# Reshaping a minibinder against a DUF5640 protein

The starting design is a helical minibinder of 89 residues that lays its fifth helix across the strands and loops of its target, a DUF5640 domain-containing protein from a Verrucomicrobiota bacterium. Every structure and binding outcome described here is computed, not measured.

Target sequence: MLVSFCIVTGCGGASHQIVGSWRVGDDSTAMVWEFSNDGSVQMGTNRGRYSFGDNHRIKIETSIATSVYQMELVGDKMTLKDPNGSKLVLTKVK

Starting design: NEEDKEVEKFASQVKFKSKKSRKLAAELMIKLRKQEPKLFEKLKKALKKASPNQLDRFEKMLEKIKNKSFLAFKFYVIQFLQKVKDQNQ

Predicted structure:
Amino acid sequence: MLVSFCIVTGCGGASHQIVGSWRVGDDSTAMVWEFSNDGSVQMGTNRGRYSFGDNHRIKIETSIATSVYQMELVGDKMTLKDPNGSKLVLTKVK
Amino acid sequence: NEEDKEVEKFASQVKFKSKKSRKLAAELMIKLRKQEPKLFEKLKKALKKASPNQLDRFEKMLEKIKNKSFLAFKFYVIQFLQKVKDQNQ
Repeated sequence: MLVSFCIVTGCGGASHQIVGSWRVGDDSTAMVWEFSNDGSVQMGTNRGRYSFGDNHRIKIETSIATSVYQMELVGDKMTLKDPNGSKLVLTKVK
Repeated sequence: NEEDKEVEKFASQVKFKSKKSRKLAAELMIKLRKQEPKLFEKLKKALKKASPNQLDRFEKMLEKIKNKSFLAFKFYVIQFLQKVKDQNQ
């Protein structure tokens, strides 16, 4: 049917793609996470910092906990996977 | 296995209004203790001191969890603990 166009993004990584608002799940009551280009992330009422590691990892730091996830970005979906195989799917709002 | 029973005992002592919430909390707290022991200890301390309003808020967060999602639970725990910390200032 359609040949997938190769999207050549010369950008270095996922940092530009993550910036913006992401809804956790598809529920109308779902929490919205906002990633800013200054390295901050707002998760509902919680503010934290994010940074990227190797192998598509993202570290999220808050005053309560620091967590590292494997991150995948496909279209408007972000999937976070912890080392134990649990997943959280976020959908781009903007 | 004995550690799992201790978590179940603790969850039974929390005054959740719903038996469904108690069972879900016990199951997810078992996983939390195994995977995030420091975070679990913070949760345990906060729930022991929780006011009725704080406990109701935590239970309402549990009610939003779909498919027993552990990551959703973990982020709700972090959110709950941050609110408790802010209220103690």

Along helix 5, binder Leu71 and Phe75 rest against target Tyr69 and Leu88, while binder Ile78 and Leu81 cover target Ile64. Binder Lys74 and Gln82 add hydrogen bonds. Outside this helix, binder Gln35, Lys42 and Lys66 reach target Asn84, Ile64 and Asp27, respectively.

Mutations always belong to the binder. Each mutant is built on, and compared with, the best design so far, called the reference. Its mutations carry forward only if it becomes the new reference.

## Mutant 1: p.Lys74Met + p.Gln79Glu

In helix 5, Lys74 hydrogen-bonds to target Ser67 and Tyr69, and Gln79 leans on target Met31. The mutant scores below the reference, and its position on the target is uncertain. Methionine cannot replace lysine's hydrogen bonds, a plausible cost, although either mutation could contribute.

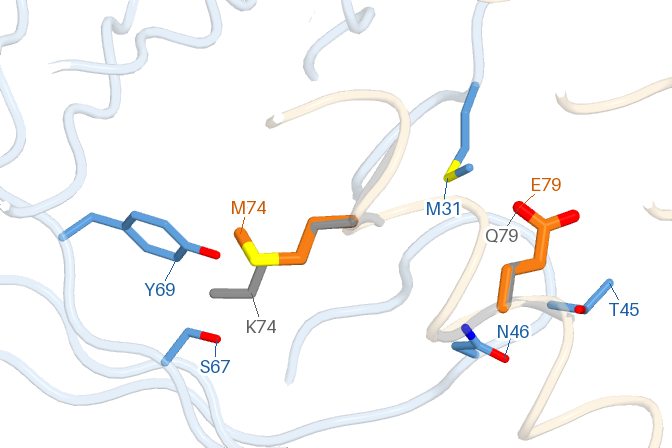
p.Gln79Glu + p.Lys74Met overlaid on the reference pose, with old side chains gray, new ones orange, and target residues, including Met31, Ser67 and Tyr69, blue. Only one of the repeated predictions is pictured each time, with dashes for its possible hydrogen bonds; the discussion ignores those that don't recur across predictions.

## Mutant 2: p.Gln35Arg + p.Phe70Leu + p.Lys83Leu

Gln35 in helix 2 hydrogen-bonds to target Asn84. In helix 5, Phe70 grazes target Asp82 and Ser86, and Lys83 grazes target Thr45. Together the mutations are predicted to weaken binding greatly. No reliable pose emerges, so crowding by the longer arginine is only one possibility.

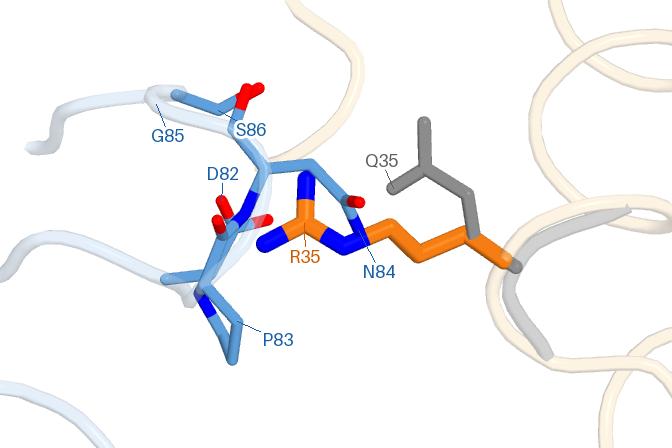
p.Gln35Arg overlaid on the reference pose near target Asn84.

## Mutant 3: p.Tyr76Ile + p.Lys85Ser

Both helix 5 residues make marginal contact, Tyr76 with target Met31 and Lys85 with target Ser63 and Ile64. This pair scores below the reference and cannot be placed with confidence. Such light contacts do not explain the loss.

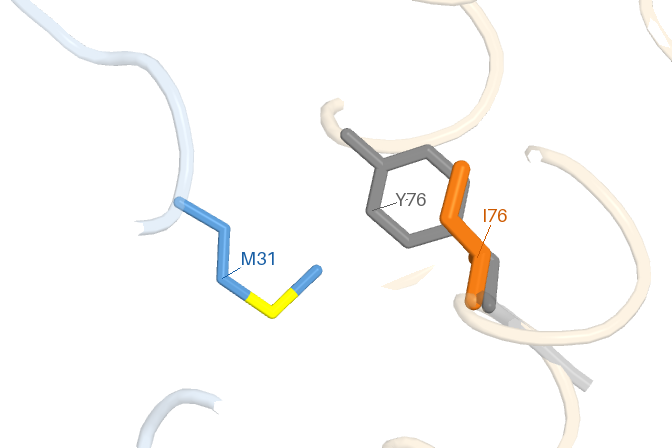
p.Tyr76Ile beside target Met31.

## Mutant 4: p.Lys74Arg + p.Ile78Gly

Lys74 bonds to target Ser67 and Tyr69; one turn along, Ile78 sits against target Ile64 and Ala65. Binding is predicted to weaken, and the new contacts are unresolved. Arginine keeps the charge, but glycine removes a hydrophobic side chain and may loosen the helix.

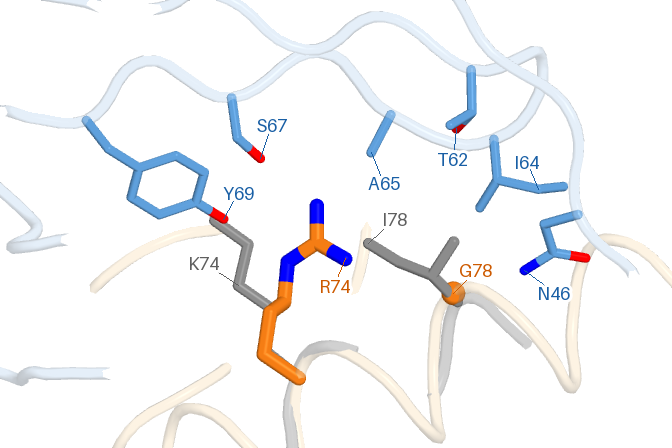
p.Ile78Gly + p.Lys74Arg overlaid on the reference pose near target Ile64, Ala65 and Ser67.

## Mutant 5: p.Ser69Trp + p.Leu71Tyr + p.Gln79Phe

Ser69, in the loop before helix 5, brushes target Lys87. Leu71 nestles among target Tyr69, Asp82, Ser86, Lys87 and Leu88, and Gln79 meets target Met31. The result scores far below the reference, with no dependable pose. Three new aromatic side chains may be more bulk than this surface accommodates.

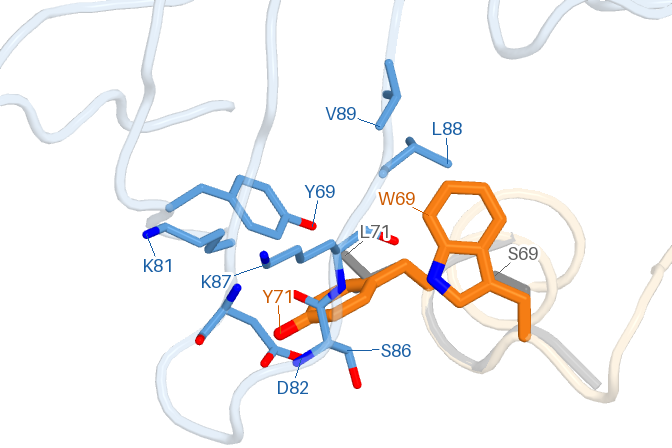
p.Leu71Tyr + p.Ser69Trp overlaid on the reference pose near target Tyr69, Lys87 and Leu88.

## Mutant 6: p.Ala72Arg + p.Lys74Met + p.Phe75Val

On helix 5, Ala72 just reaches target Leu88, Lys74 bonds to target Ser67 and Tyr69, and Phe75 presses on target Trp33, Tyr69 and Leu88. The combination is predicted to weaken binding and leaves the pose in doubt. Losing lysine's bonds or placing a charge beside a hydrophobic patch could be responsible; the valine's effect cannot be separated.

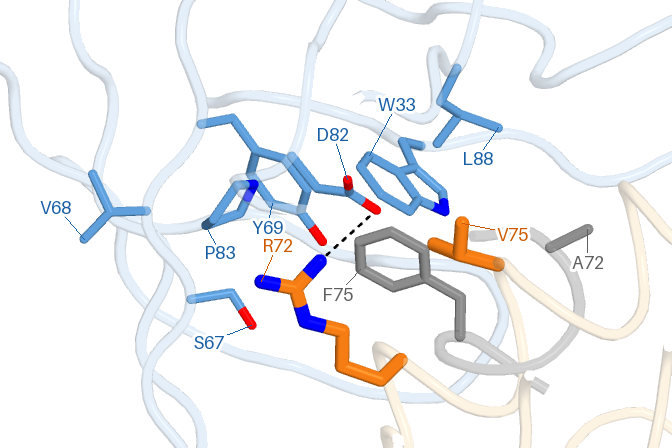
p.Phe75Val + p.Ala72Arg near target Trp33, Tyr69 and Leu88.

## Mutant 7: p.Leu71Gln + p.Gln82Thr

Leu71 occupies the patch around target Tyr69 and Leu88. Farther along helix 5, Gln82 touches target Asn46 and hydrogen-bonds to target Ser63. The mutant scores below the reference, without a settled interface. Glutamine may be too polar for the leucine's site, and threonine too short to keep the hydrogen bond.

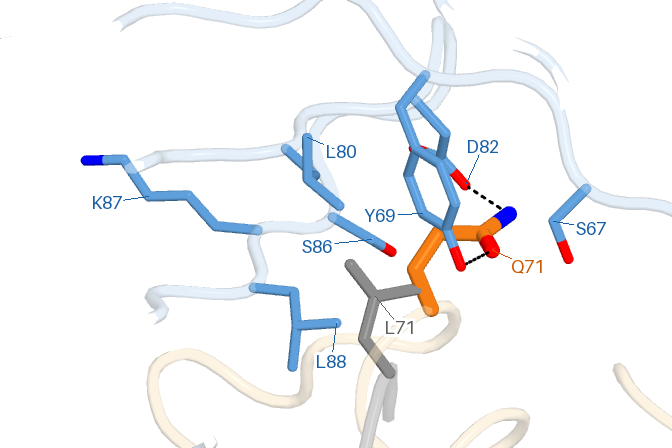
p.Leu71Gln among target Tyr69, Leu80 and Leu88.

## Mutant 8: p.Ser69Asp + p.Leu71His

Ser69 lightly touches target Lys87, next to the patch that Leu71 fills. A large weakening of binding is predicted, and the placement is unreliable. Aspartate could in principle pair with the target lysine, but histidine probably replaces leucine's nonpolar surface poorly.

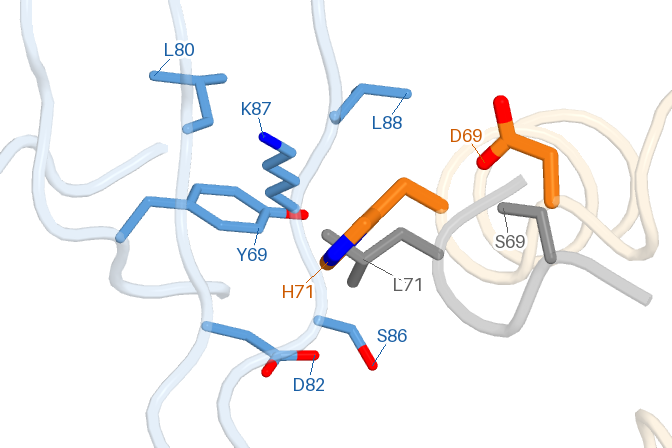
p.Leu71His + p.Ser69Asp near target Tyr69, Lys87 and Leu88.

## Mutant 9: p.Lys74Gln + p.Ile78Ser

Lys74 supplies hydrogen bonds to target Ser67 and Tyr69, while Ile78 covers target Ile64 and Ala65. This mutant scores far below the reference. Its contacts cannot be assigned, but as in mutant 4, shrinking residue 78 likely leaves hydrophobic surface uncovered, and here a positive charge goes too.

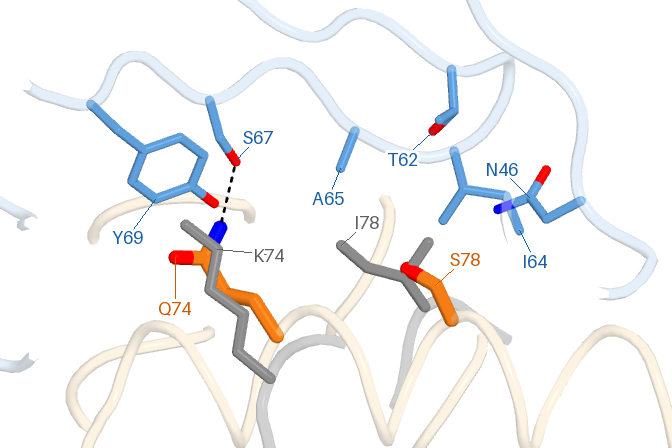
p.Ile78Ser + p.Lys74Gln beside target Ile64, Ala65 and Ser67.

## Mutant 10: p.Phe75Val + p.Gln79Glu

Phe75 lies against target Trp33, Tyr69 and Leu88, and Gln79 against target Met31. The pair is predicted to strengthen binding, and the mutant becomes the reference.

Val75 now contacts target Met31 and Trp33. Glu79 keeps target Met31 and hydrogen-bonds to both the backbone and side chain of target Thr45, while binder Lys85 gains a bond to target Ser63. The smaller valine may let the helix settle where these bonds can form. Both mutations appeared earlier alongside p.Lys74Met, in mutants 1 and 6, suggesting either that their companions were costly or that they help only together.

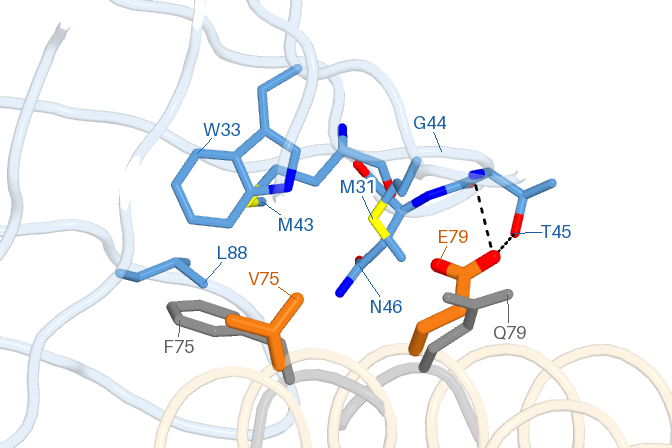
p.Phe75Val + p.Gln79Glu near target Met31, Trp33 and Thr45.

## Mutant 11: p.Leu39Asn + p.Leu71Lys + p.Ile78Met

Leu39 in helix 3 skims target Ile64 and Ala65, which Ile78 contacts more fully. Leu71 still sits by target Tyr69 and Leu88. Scoring far below the new reference, the mutant has no trustworthy pose. Burying a charge at position 71 is one likely penalty, since lysine would have to shed surrounding water.

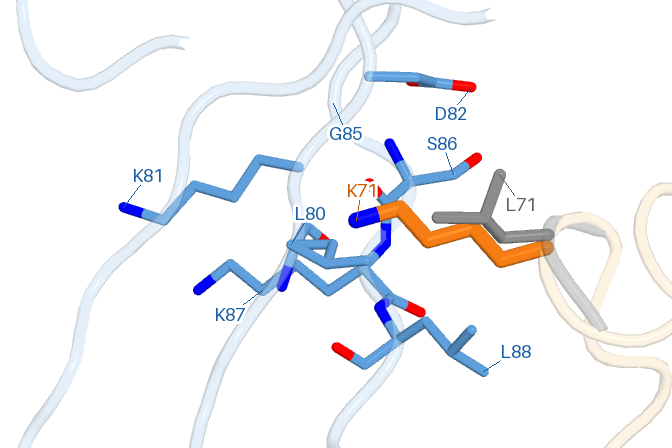
p.Leu71Lys overlaid on the reference pose near target Ser86, Lys87 and Leu88.

## Mutant 12: p.Lys19Glu + p.Lys68Arg

Neither Lys19 in helix 2 nor Lys68 in the loop keeps contact with the target. The mutant scores about level with the reference, which stays in place. The new residues also stay clear of the target, probably explaining why even a charge reversal matters little.

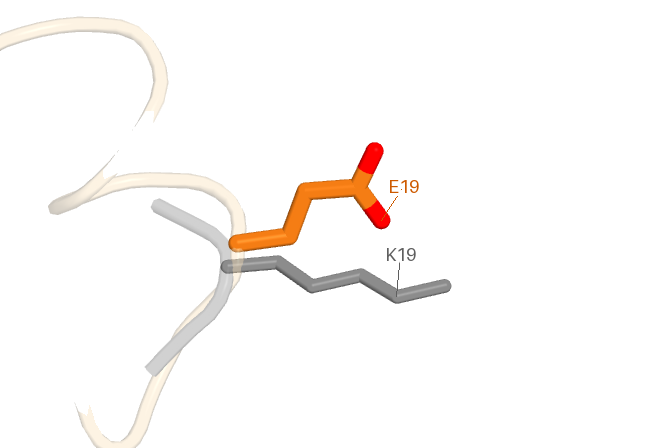
p.Lys19Glu, with no target residue close enough to draw.

## Mutant 13: p.Gln35Gly + p.Lys74Gln + p.Tyr76Met

In this reference, Gln35 bonds to target Asn84, Lys74 bonds to target Ser67, and Tyr76 rests on target Met31. Binding is predicted to weaken sharply. No clear pose remains, perhaps because three separate supports are disturbed at once.

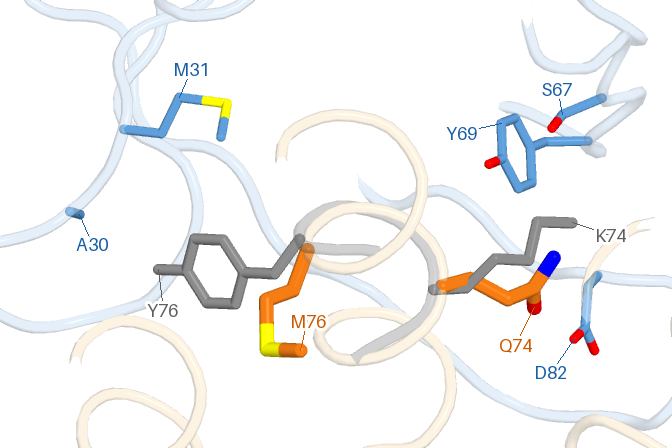
p.Lys74Gln + p.Tyr76Met overlaid on the reference pose near target Met31 and Ser67.

## Mutant 14: p.Phe70Leu + p.Leu71Glu

Phe70 makes glancing contact with target Asp82 and Ser86, while Leu71 fits against target Tyr69, Ser86, Lys87 and Leu88. The pair scores far below the reference, its interface undetermined. Glutamate would bring a negative charge to a partly hydrophobic site near target Asp82, probably a poor match on both counts.

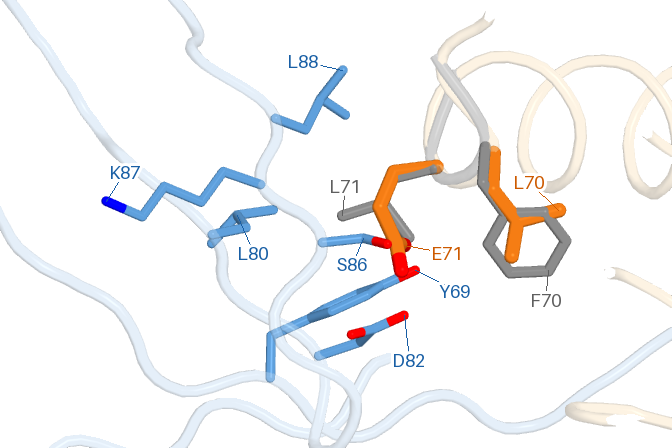
p.Leu71Glu + p.Phe70Leu overlaid on the reference pose near target Asp82, Ser86 and Leu88.

## Mutant 15: p.Lys66Arg + p.Leu71Lys + p.Tyr76Phe

Loop residue Lys66 now only brushes target Asp26. Leu71 holds its place by target Leu88, and Tyr76 lies on target Met31. These mutations are predicted to weaken binding substantially, and no firm pose results. Two substitutions are conservative, so suspicion falls on the lysine at 71, shared with mutant 11.

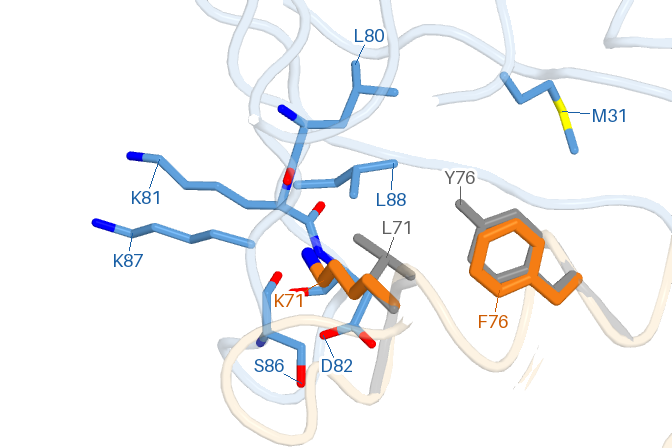
p.Leu71Lys + p.Tyr76Phe overlaid on the reference pose near target Met31, Lys87 and Leu88.

## Mutant 16: p.Lys74Asn + p.Val75Met

Lys74 hydrogen-bonds to target Ser67, and Val75 touches target Met31 and Trp33. The mutant scores far below the reference and docks ambiguously. Asparagine may fall short of the target serine, while flexible methionine may fit less neatly than compact valine.

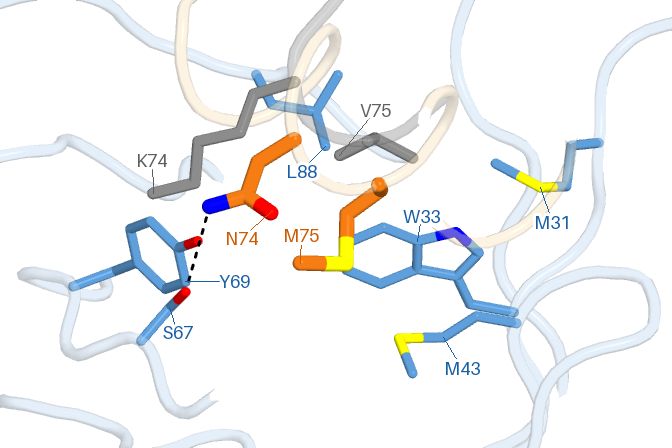
p.Val75Met + p.Lys74Asn near target Met31, Trp33 and Ser67.

## Mutant 17: p.Lys42Phe + p.Gln82Asn

From helix 3, Lys42 hydrogen-bonds to the backbone of target Ile64. Gln82 contacts target Asn46 and Ile64 and bonds to target Ser63. Predicted binding weakens greatly, with no credible pose. Phenylalanine's side chain cannot donate a hydrogen bond and asparagine is shorter than glutamine, so both links to this target loop may break.

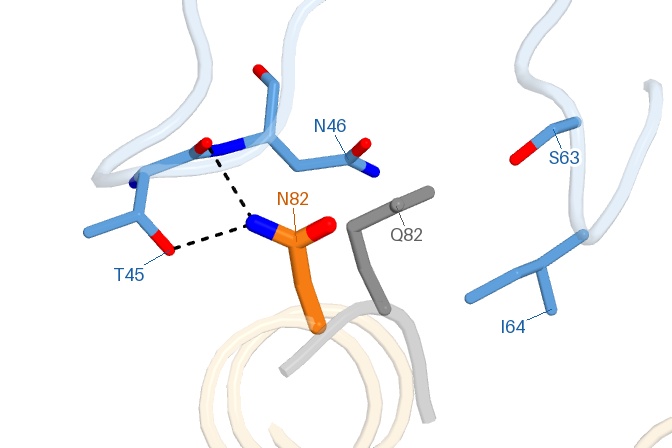
p.Gln82Asn beside target Asn46, Ser63 and Ile64.

## Mutant 18: p.Ala11Val + p.Lys23Leu + p.Asn67Gly

Ala11 in helix 1, Lys23 in helix 2 and Asn67 in the loop before helix 5 have no lasting target contacts. The mutant scores above the reference and replaces it.

The new residues make no steady contact either. However, binder Ser69 gains a hydrogen bond to the backbone of target Lys87, and binder Leu71 now reaches target Leu80 and bonds through its own backbone to target Ser86. Glycine permits unusual backbone angles and may help seat the start of helix 5, though the other two mutations could contribute through the binder's fold.

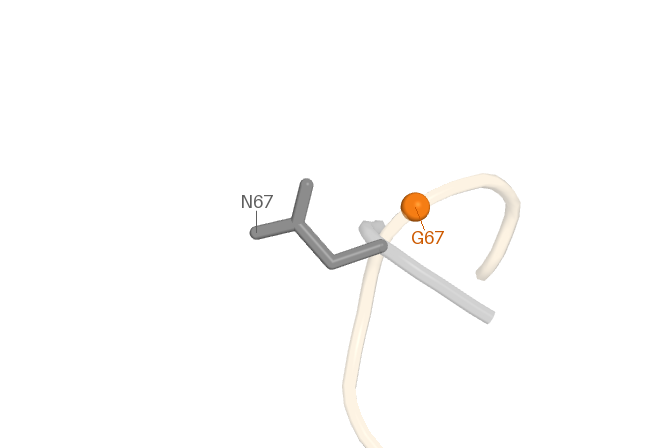
p.Asn67Gly, with no target residue near enough to show.

## Mutant 19: p.Gln35His + p.Gln87Glu

Gln35 touches and hydrogen-bonds to target Asn84, whereas Gln87, late in helix 5, has no stable target partner. The mutations are predicted to strengthen binding, and both are kept. His35 lies against target Asn84 without the hydrogen bond, and binder Lys74 loses a salt bridge that the preceding reference makes with target Asp82. These contacts do not account for the gain.

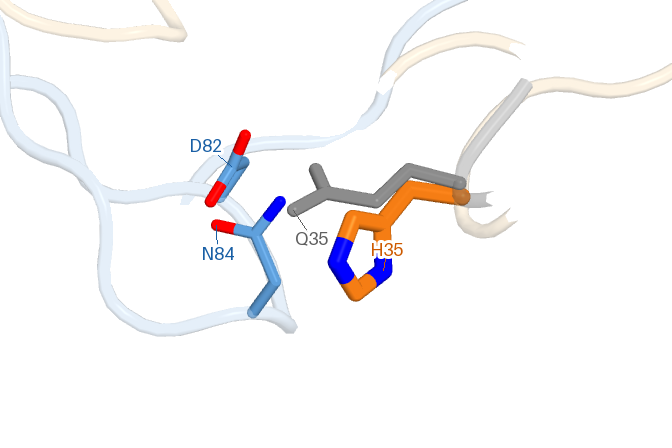
p.Gln35His near target Asp82 and Asn84.

## The resulting design

Mutant 19 is the best design overall, scoring far above the start with a confidently predicted interface. It carries p.Ala11Val + p.Lys23Leu + p.Gln35His + p.Asn67Gly + p.Phe75Val + p.Gln79Glu + p.Gln87Glu.

Final sequence: NEEDKEVEKFVSQVKFKSKKSRLLAAELMIKLRKHEPKLFEKLKKALKKASPNQLDRFEKMLEKIKGKSFLAFKVYVIEFLQKVKDENQ

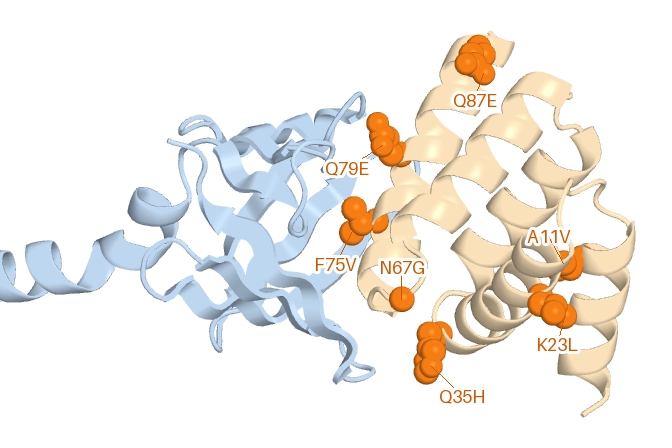
The final complex, with the target pale blue, the binder pale orange, and side chains that differ from the start as orange spheres.

## What this target wants from a binder

The predictions favor an aliphatic stripe along helix 5: binder Leu71 against target Tyr69, Leu80 and Leu88; binder Val75 against target Met31, Trp33 and Leu88; and binder Ile78 and Leu81 over target Ile64. Valine at 75 is favored together with glutamate at 79, which joins binder Tyr76 on target Met31, although its bonds to target Thr45 are absent from the final model.

Around this stripe, they favor long hydrogen-bond donors: binder Lys74 for target Ser67, binder Gln82 and Lys85 for target Ser63, and binder Lys42 for the backbone of target Ile64. In the preferred design, binder residues 69 to 71 also bond to target Ser86 and Lys87, possibly helped by binder Gly67, and binder His35 rests on target Asn84.

The predictions argue against polar, charged or aromatic replacements for binder Leu71, against replacing binder Lys74, and against shortening binder Ile78 or Gln82. Because every mutant combines mutations, these preferences are inferred from recurring patterns rather than isolated effects.